# Designing a minibinder for a PadR protein surface

How does a small protein cover exposed aromatic rings while accommodating the charged side chains around them? That is the problem posed by this site on a transcription regulator PadR N-terminal domain-containing protein from a Candidatus Bathyarchaeota archaeon.

Target sequence: MKQELQKRNIVRNLFKKILRNFIDIFILFSLAKTDFLSGYDILTKINDRYMLLLSPGTVYSILYRLEREGLIEGQKMDGKRVYRITEKGRKHVEYINKNRWSILKSIEQLITTDL

Starting 94-residue minibinder: SEEEEEEEESKELSKEQQKALDGLYIKFLIAKAGKKKSSKKLKEGMEKFKEALKKLVEAGADEALLDFATEHLQNVLKISEKEAKDLIKKMINQ

Here is the predicted structure of the unmutated complex.
């Protein structure tokens, strides 16, 4: 029983590691589909979809970085700060989406001991 | 990169800000059914939220982080934005 849980933890931990490194991608793609999400909306969306226990500190650290990079921008709407994707951010999303199969294949090769 | 960092360094989230923001979120009021009868737990949750909020302000909360705190109170307590903002102001000034 405990050995089975430890084996499941190995795969779960790897999945969490992958997802945590892709949260910025998830945010960009979410904002490309839906303008004007608050940081609270984004946090809730990620945690609901992936059953992750992401902290708001993690999410806001990424949001601030994406804003510094010019990929998203915040503005005040109805008394709260919301985010939207910029034109630069849209080009990022388009390029990632265009190359998604190449990216996924590279990740697959990373965890395959094929030869 | 230097010219673009004047405002952006002030927008970086410090570890103290992250910790305070995480604490503020975790101090989520478990306001279950019968909240009036369990006012002791609600009071404890509110005190811990205030504690985390003060740490967030000490660490340098901007309006985005205060808006998060406001939105969190609205969703937990099922109160209006105005009521949540008033509570935030009281907690900070107390």
């Amino acid at each position: 029983m405990k050995q089975e849980l430890q084996k499941r933890n190995i795969v779960r931990n790897l999945f969490k590691k992958i997802l945590r490194n892709f949260i910025d991608i998830f945010i960009l793609f979410s904002l490309a589909k839906t303008d004007f999400l608050s940081g609270y909306d984004i946090l809730t969306k990620i945690n609901d979809r992936y059953m992750l226990l992401l902290s708001p500190g993690t999410v806001y650290s990424i949001l601030y970085r994406l804003e510094r990079e010019g990929l998203i921008e915040g503005q005040k709407m109805d008394g709260k700060r919301v985010y939207r994707i910029t034109e630069k951010g849209r080009k990022h999303v388009e390029y990632i989406n265009k190359n998604r199969w190449s990216i996924l294949k590279s990740i697959e090769q990373l965890i395959t001991t094929d030869l | 990169s230097e010219e673009e960092e004047e405002e952006e360094e002030s927008k970086e989230l410090s570890k103290e800000q992250q910790k305070a923001l995480d604490g503020l979120y975790i101090k989520f009021l478990i306001a279950k059914a019968g909240k009036k009868k369990s006012s002791k737990k609600l009071k404890e949750g509110m005190e811990k939220f205030k504690e985390a909020l003060k740490k967030l302000v000490e660490a340098g909360a901007d309006e985005a982080l205060l808006d998060f705190a406001t939105e969190h109170l609205q969703n937990v307590l099922k109160i209006s934005e105005k009521e949540a903002k008033d509570l935030i102001k009281k907690m900070i000034n107390q």

All structures and outcomes here come from computation, and no affinity has been measured. Each design mutates the template, meaning the best binder so far. Residues belong to the binder unless marked as the target's.

1. Glu12Gln, Glu63Asp, Ala64Thr and Phe68Tyr together are expected to reduce affinity. In helix 3, the shorter Asp63 loses a salt bridge to target Lys76. Tyr68 keeps the same neighbours and Thr64 adds contact with target Tyr60 and Tyr64, but His72 loses its hydrogen bond to target Tyr40. The polar losses may outweigh the extra packing.

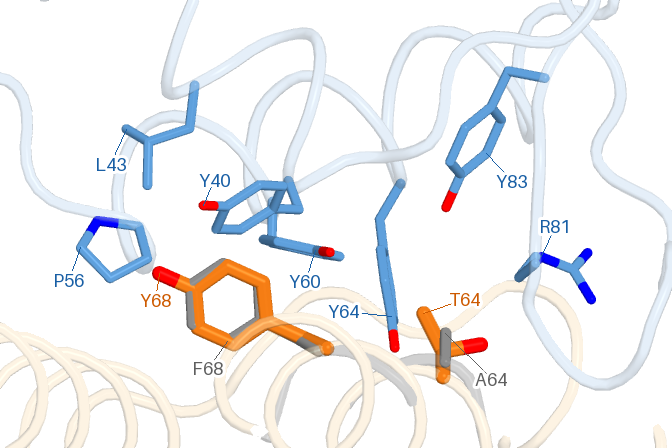
Phe68Tyr and Ala64Thr near target Tyr40, Tyr60 and Tyr64, with old side chains gray, new ones orange and target residues blue. Here and below, any dashes link polar atoms that lie close in one sampled model; some don't hold up in repeat predictions, and the text doesn't count them.

2. Glu8Leu, Lys11Leu, Leu13Ala and Leu21His are expected to reduce affinity sharply. In the template, loop residue Leu13 and helix 1 residue Leu21 both lie against target Tyr60. Shrinking one and making the other polar could weaken that cover, though no reliable binding arrangement emerges to inspect.

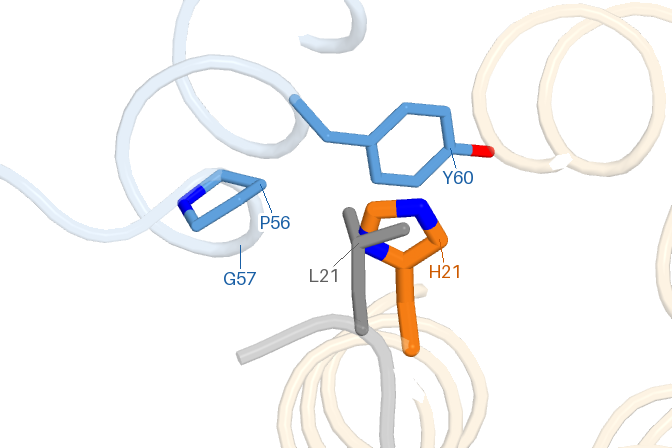
Leu21His with target Pro56, Gly57 and Tyr60.

3. With Leu13Ile, Glu63Ile and Phe68Val, expected affinity falls steeply. The binder cannot be placed with confidence. Plausible causes are removing the acid that pairs with target Lys76 and the ring that spans target Tyr40, Leu43, Pro56 and Tyr60.

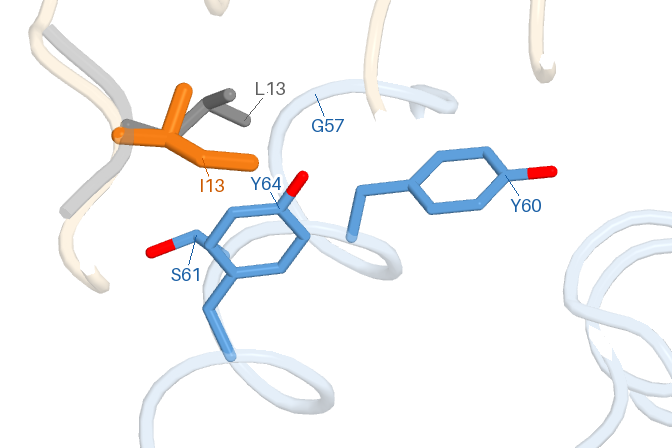
Leu13Ile beside target Tyr60, Ser61 and Tyr64.

4. Leu21Ile, Glu63Gln, Leu65Phe and Glu71Arg are predicted to reduce affinity greatly. Glu71, in helix 3, hydrogen-bonds to target Ser38 and pairs with target Lys80. Arginine pairs with target Asp41 instead, but loses the hydrogen bond and puts positive charge beside that lysine. Position 63 also loses its salt bridge.

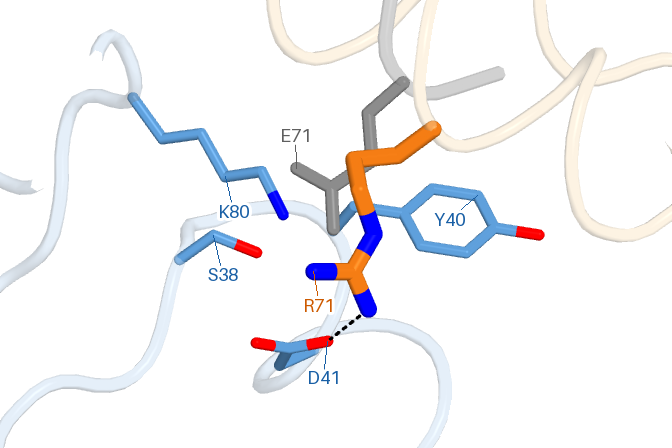
Glu71Arg among target Ser38, Tyr40, Asp41 and Lys80.

5. Ser10Gly, Glu12Lys, Leu13Ile and Glu81Ala are expected to enhance affinity. In the loop before helix 1, Lys12 rests against target Arg68, which glutamate only grazed, while Ile13 still covers target Tyr60, Ser61 and Tyr64. Gly10 and Ala81 make little or no contact. A better-seated loop may explain the gain, and all four mutations enter the template.

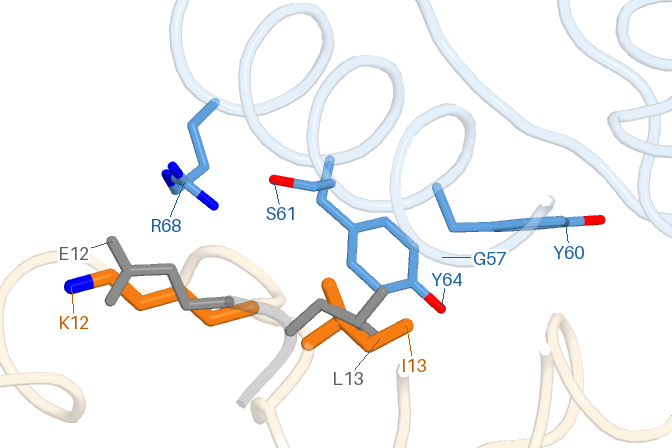
Leu13Ile and Glu12Lys with target Tyr60, Tyr64 and Arg68.

6. Combining Tyr25Phe, Glu63Gln and Lys85Tyr lowers expected affinity. Phe25, in helix 1, keeps target Leu43 and Pro56 as neighbours but loses target Tyr40. Position 63 gives up its salt bridge, and position 85 its hydrogen bond to the backbone of target Gly79. Any of these losses could contribute.

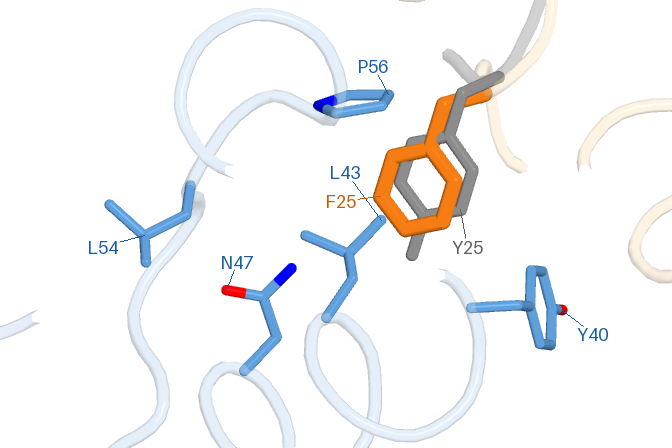
Tyr25Phe near target Tyr40, Leu43 and Pro56.

7. Lys11Arg, His72Leu and Ile88Val are expected to enhance affinity greatly. Arg11 keeps lysine's contacts, and Val88 has no lasting ones. Leu72, in helix 3, gives up histidine's hydrogen bond but still lies against target Tyr40, now joined by Phe28. More hydrophobic surroundings may suit that ring, though no mutation is tested alone. All three join the template.

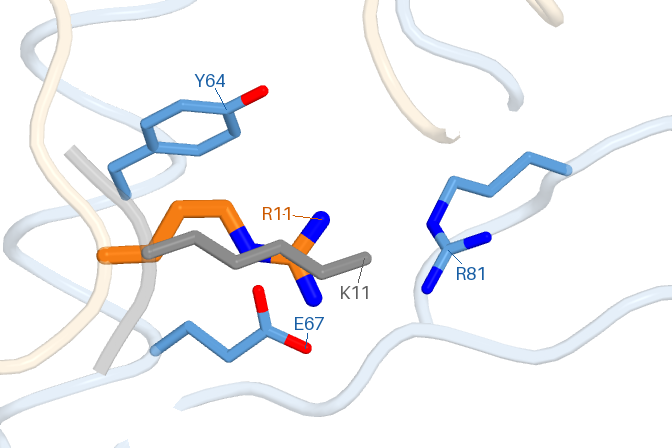
Lys11Arg beside target Tyr64, Glu67 and Arg81.

8. Glu3Trp, Lys12Glu and Asp67Gln are expected to reduce affinity relative to this new template. Asp67, in helix 3, forms salt bridges with target Lys76 and Arg81. Neutral glutamine can form neither, which is a likely cost. Trp3 finds no stable partner, and Glu12 still meets target Arg68.

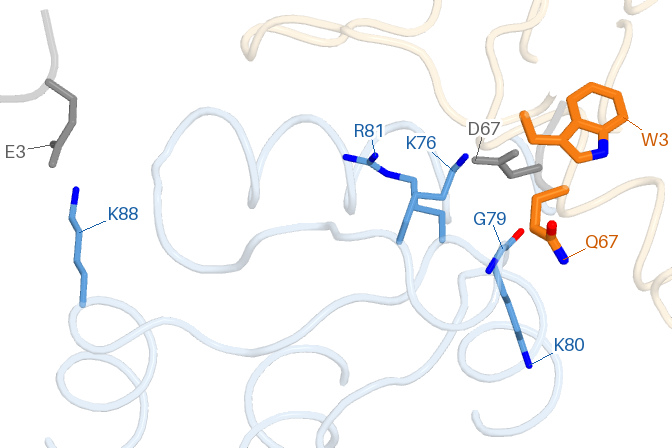
Asp67Gln and Glu3Trp, shown with target Lys76, Lys80 and Arg81.

9. Gly10Tyr, Lys12Trp, Phe28Leu and Glu71Thr bring a large drop in predicted affinity. Thr71 loses the hydrogen bond to target Ser38 and the salt bridge to target Lys80, and Leu28 leaves target Tyr40. The new loop aromatics find contacts, but Arg11 loses its own and the whole binder shifts, making the causes hard to separate.

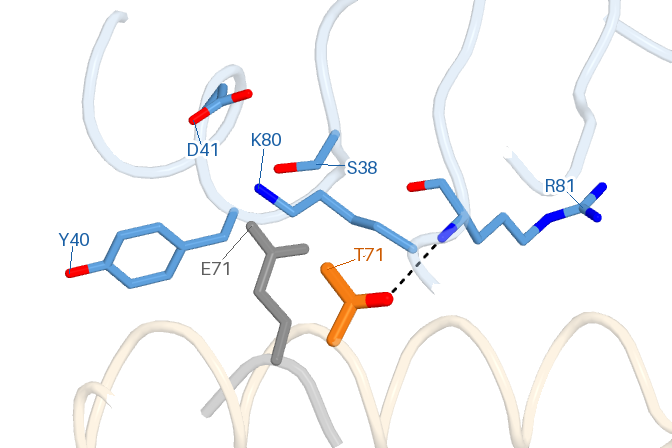
Glu71Thr with target Ser38, Lys80 and Arg81.

10. Asp22Glu, Glu71Leu and Ala81Ile are expected to reduce affinity severely. Asp22, in helix 1, hydrogen-bonds to target Ser55 and the backbone of target Gly57. Glutamate keeps the charge but loses both bonds, suggesting that length matters. Leu71 preserves packing without the polar bonds, while Ile81 trades target Gly79 for target Lys80.

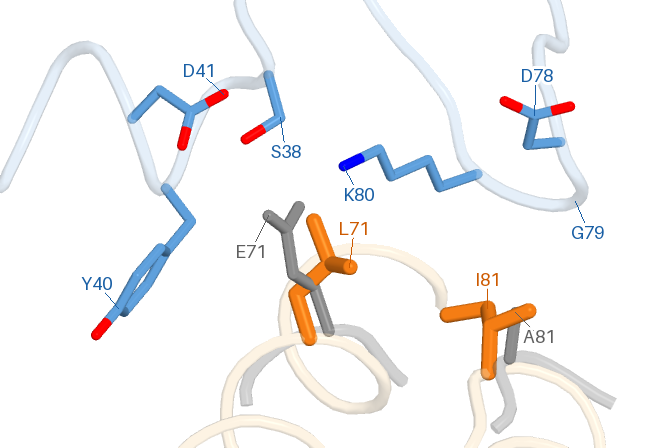
Glu71Leu and Ala81Ile near target Ser38, Tyr40, Gly79 and Lys80.

11. Arg11Lys, Lys12Glu and Ala64Pro leave expected affinity about the same. Lys11 retains contact with target Tyr64 and a backbone hydrogen bond to target Arg68, although Glu12 sits more loosely. Like alanine, proline fits against target Tyr64 and Arg81, perhaps because it is compact and near the start of its helix. The template is unchanged.

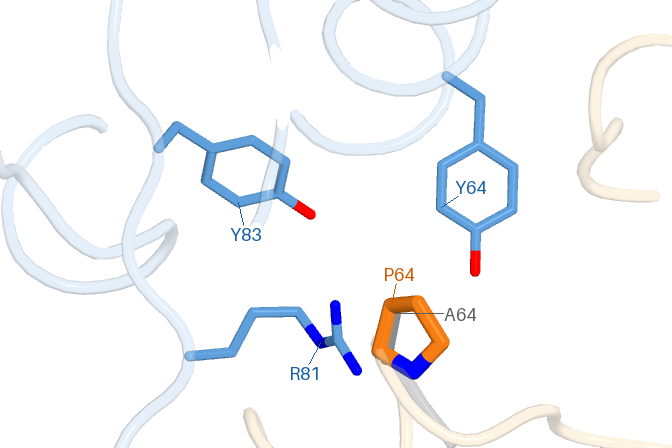
Ala64Pro beside target Tyr64, Arg81 and Tyr83.

12. For Glu6Asp, Arg11Glu, Ala64Lys and Asn75His, the prediction is much lower affinity. Lys64 gains a salt bridge to target Glu67 but leaves target Tyr64. Further along helix 3, Phe68 loses target Leu43 and Glu71 loses its salt bridge to target Lys80. The new ion pair apparently cannot compensate.

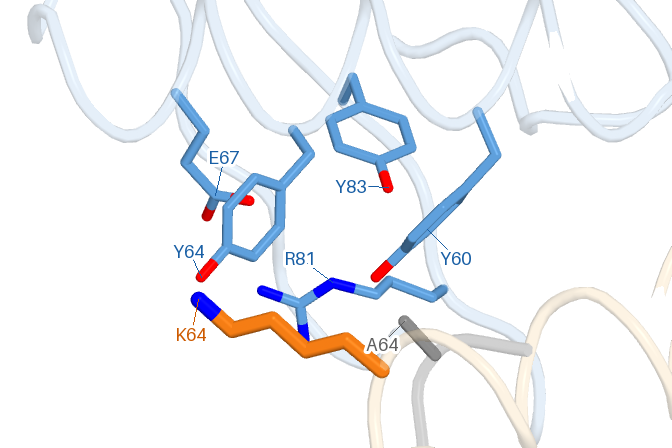
Ala64Lys with target Tyr64, Glu67 and Arg81.

13. Glu6Asp, Ile30Glu, Asp62Leu and Leu65Phe are expected to reduce affinity sharply. The modelled complex is too uncertain to interpret. Leucine cannot reproduce the hydrogen bond from loop residue Asp62 to target Tyr64, Phe65 might crowd the target's tyrosines, and a charge at position 30 might disturb the binder's fold.

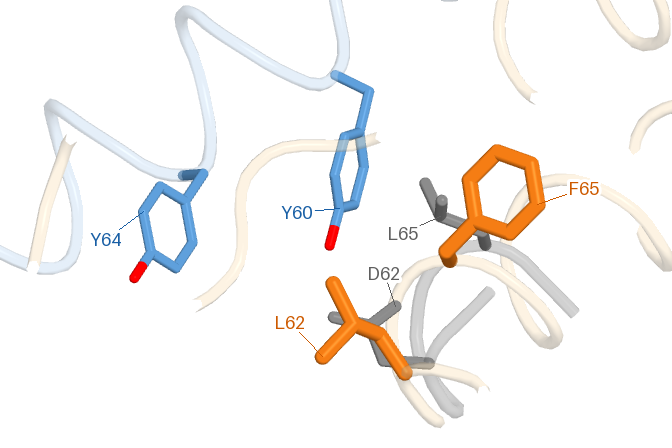
Leu65Phe and Asp62Leu with target Tyr60 and Tyr64.

14. With Glu6Gln, Ile13Val and Glu71Leu, predicted affinity drops far below the template's. Val13 keeps the same neighbours and Gln6 has no lasting contact, so suspicion falls on Leu71, which again lacks glutamate's hydrogen bond and salt bridge. Phe28, Asp67 and Phe68 also lose some packing.

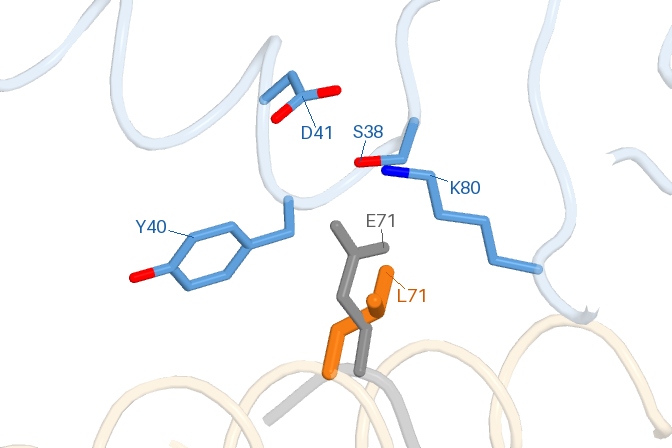
Glu71Leu among target Ser38, Tyr40, Asp41 and Lys80.

15. Glu6Asn, Arg11Leu and Ile13Tyr are expected to reduce affinity. Despite its size, Tyr13 covers only target Tyr60, losing target Ser61 and Tyr64. Leu11 merely brushes target Tyr64, and Asp62 lets go of it too. The altered loop probably fits less well around this ring.

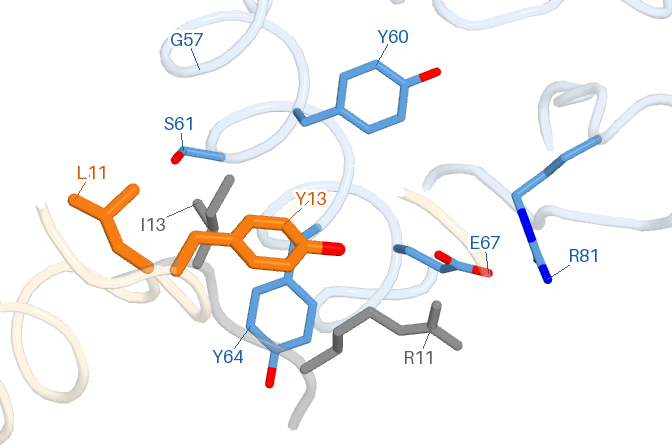
Ile13Tyr and Arg11Leu near target Tyr60, Ser61 and Tyr64.

16. Arg11Glu, Asp62Glu and Glu71Gln reduce expected affinity by a wide margin. Gln71 keeps the hydrogen bond to target Ser38 but cannot form the salt bridge, hinting that the charge itself matters. However, Glu62 also detaches from target Tyr64, and Glu11 loses the backbone bond to target Arg68.

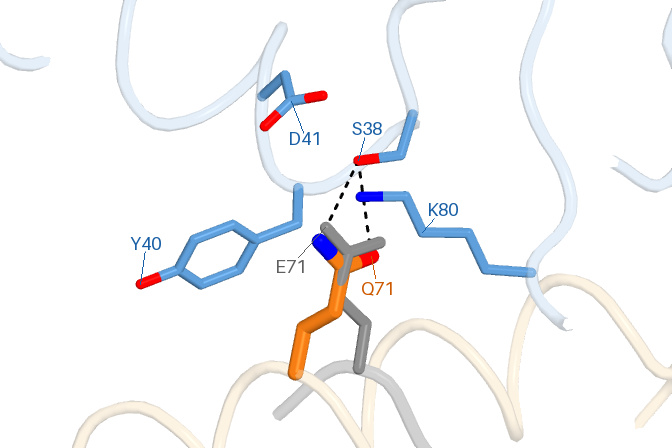
Glu71Gln with target Ser38, Tyr40 and Lys80.

17. Gly10Gln, Arg11Met and Asp62Leu are predicted to reduce affinity. Met11 keeps none of arginine's contacts, Lys12 comes away from target Arg68, and Leu62 touches target Tyr64 without a hydrogen bond. Nonpolar replacements seem poorly suited to this edge of the site.

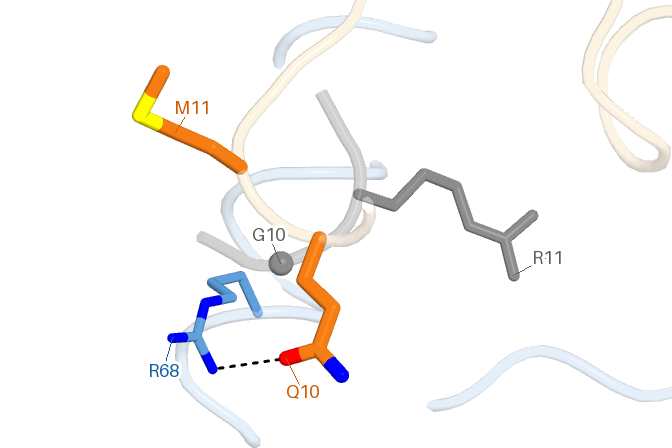
Arg11Met and Gly10Gln with target Arg68, the old binder overlaid on the new pose.

18. After Gly10Ser, Arg11Lys, Lys12Glu and Asp62Asn, expected affinity is lower. Asn62 keeps the hydrogen bond to target Tyr64 but no longer packs against it, and Glu12 only skims the surface. Design 11 tolerates the same mutations at positions 11 and 12, which tentatively implicates Ser10 or Asn62.

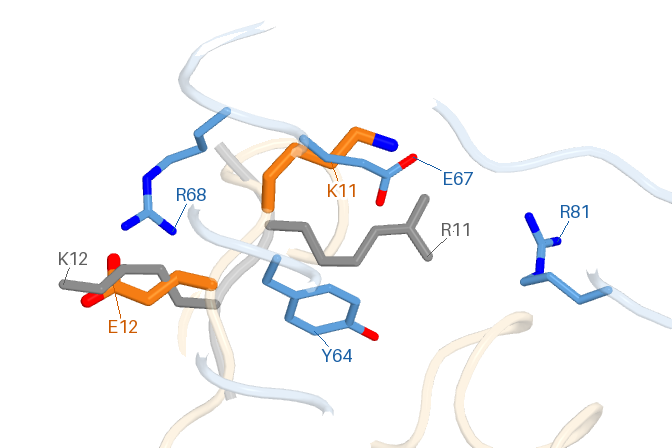
Arg11Lys and Lys12Glu near target Tyr64, Glu67 and Arg68.

19. Lys12Phe, Ile13Asp, Gln18Asp and Leu21Ala are expected to reduce affinity greatly. Phe12 and Asp13 make no lasting contact, and Ala21 scarcely reaches target Pro56, though Asp18 stays against target Gly57. Target Tyr60 loses its hydrophobic partners at positions 13 and 21, a likely source of the decline.

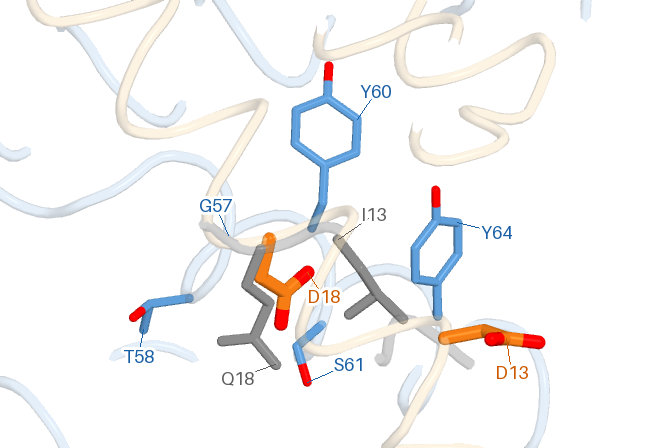
Gln18Asp and Ile13Asp with target Gly57, Tyr60, Ser61 and Tyr64.

Design 7 is the best overall, with a confidently modelled interface and much higher expected affinity than the starting binder. It carries Ser10Gly, Lys11Arg, Glu12Lys, Leu13Ile, His72Leu, Glu81Ala and Ile88Val.

Final sequence: SEEEEEEEEGRKISKEQQKALDGLYIKFLIAKAGKKKSSKKLKEGMEKFKEALKKLVEAGADEALLDFATELLQNVLKISAKEAKDLVKKMINQ

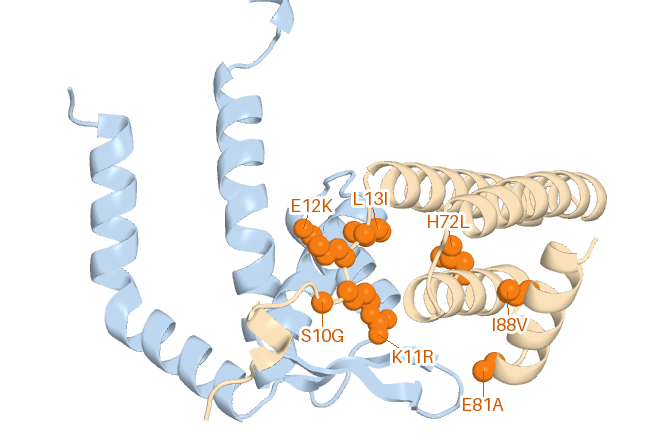
The final complex, with the target pale blue, the binder pale orange and side chains that differ from the start as orange spheres.

Because the mutations come in groups, preferences at single positions are inferences. The predictions favor a hydrophobic centre: aliphatic Ile13, Leu21 and Leu65 around target Tyr60, aromatic Tyr25 and Phe68 over target Leu43 and Pro56, and Phe28 and Leu72 against target Tyr40.

Around that centre, they favor acids of a particular reach: Glu71 for target Ser38 and Lys80, Asp67 for target Lys76 and Arg81, Asp22 for target Ser55 and Gly57, and Asp62 for target Tyr64. Arginine or lysine suits position 11, and compact alanine or proline suits position 64.

The predictions argue against shrinking the central hydrophobic side chains, putting a charge or a bulky ring at position 13, lengthening Asp22 or Asp62, and neutralizing the interface acids. The most consistent warning concerns Glu71: every design that replaces it has much lower expected affinity.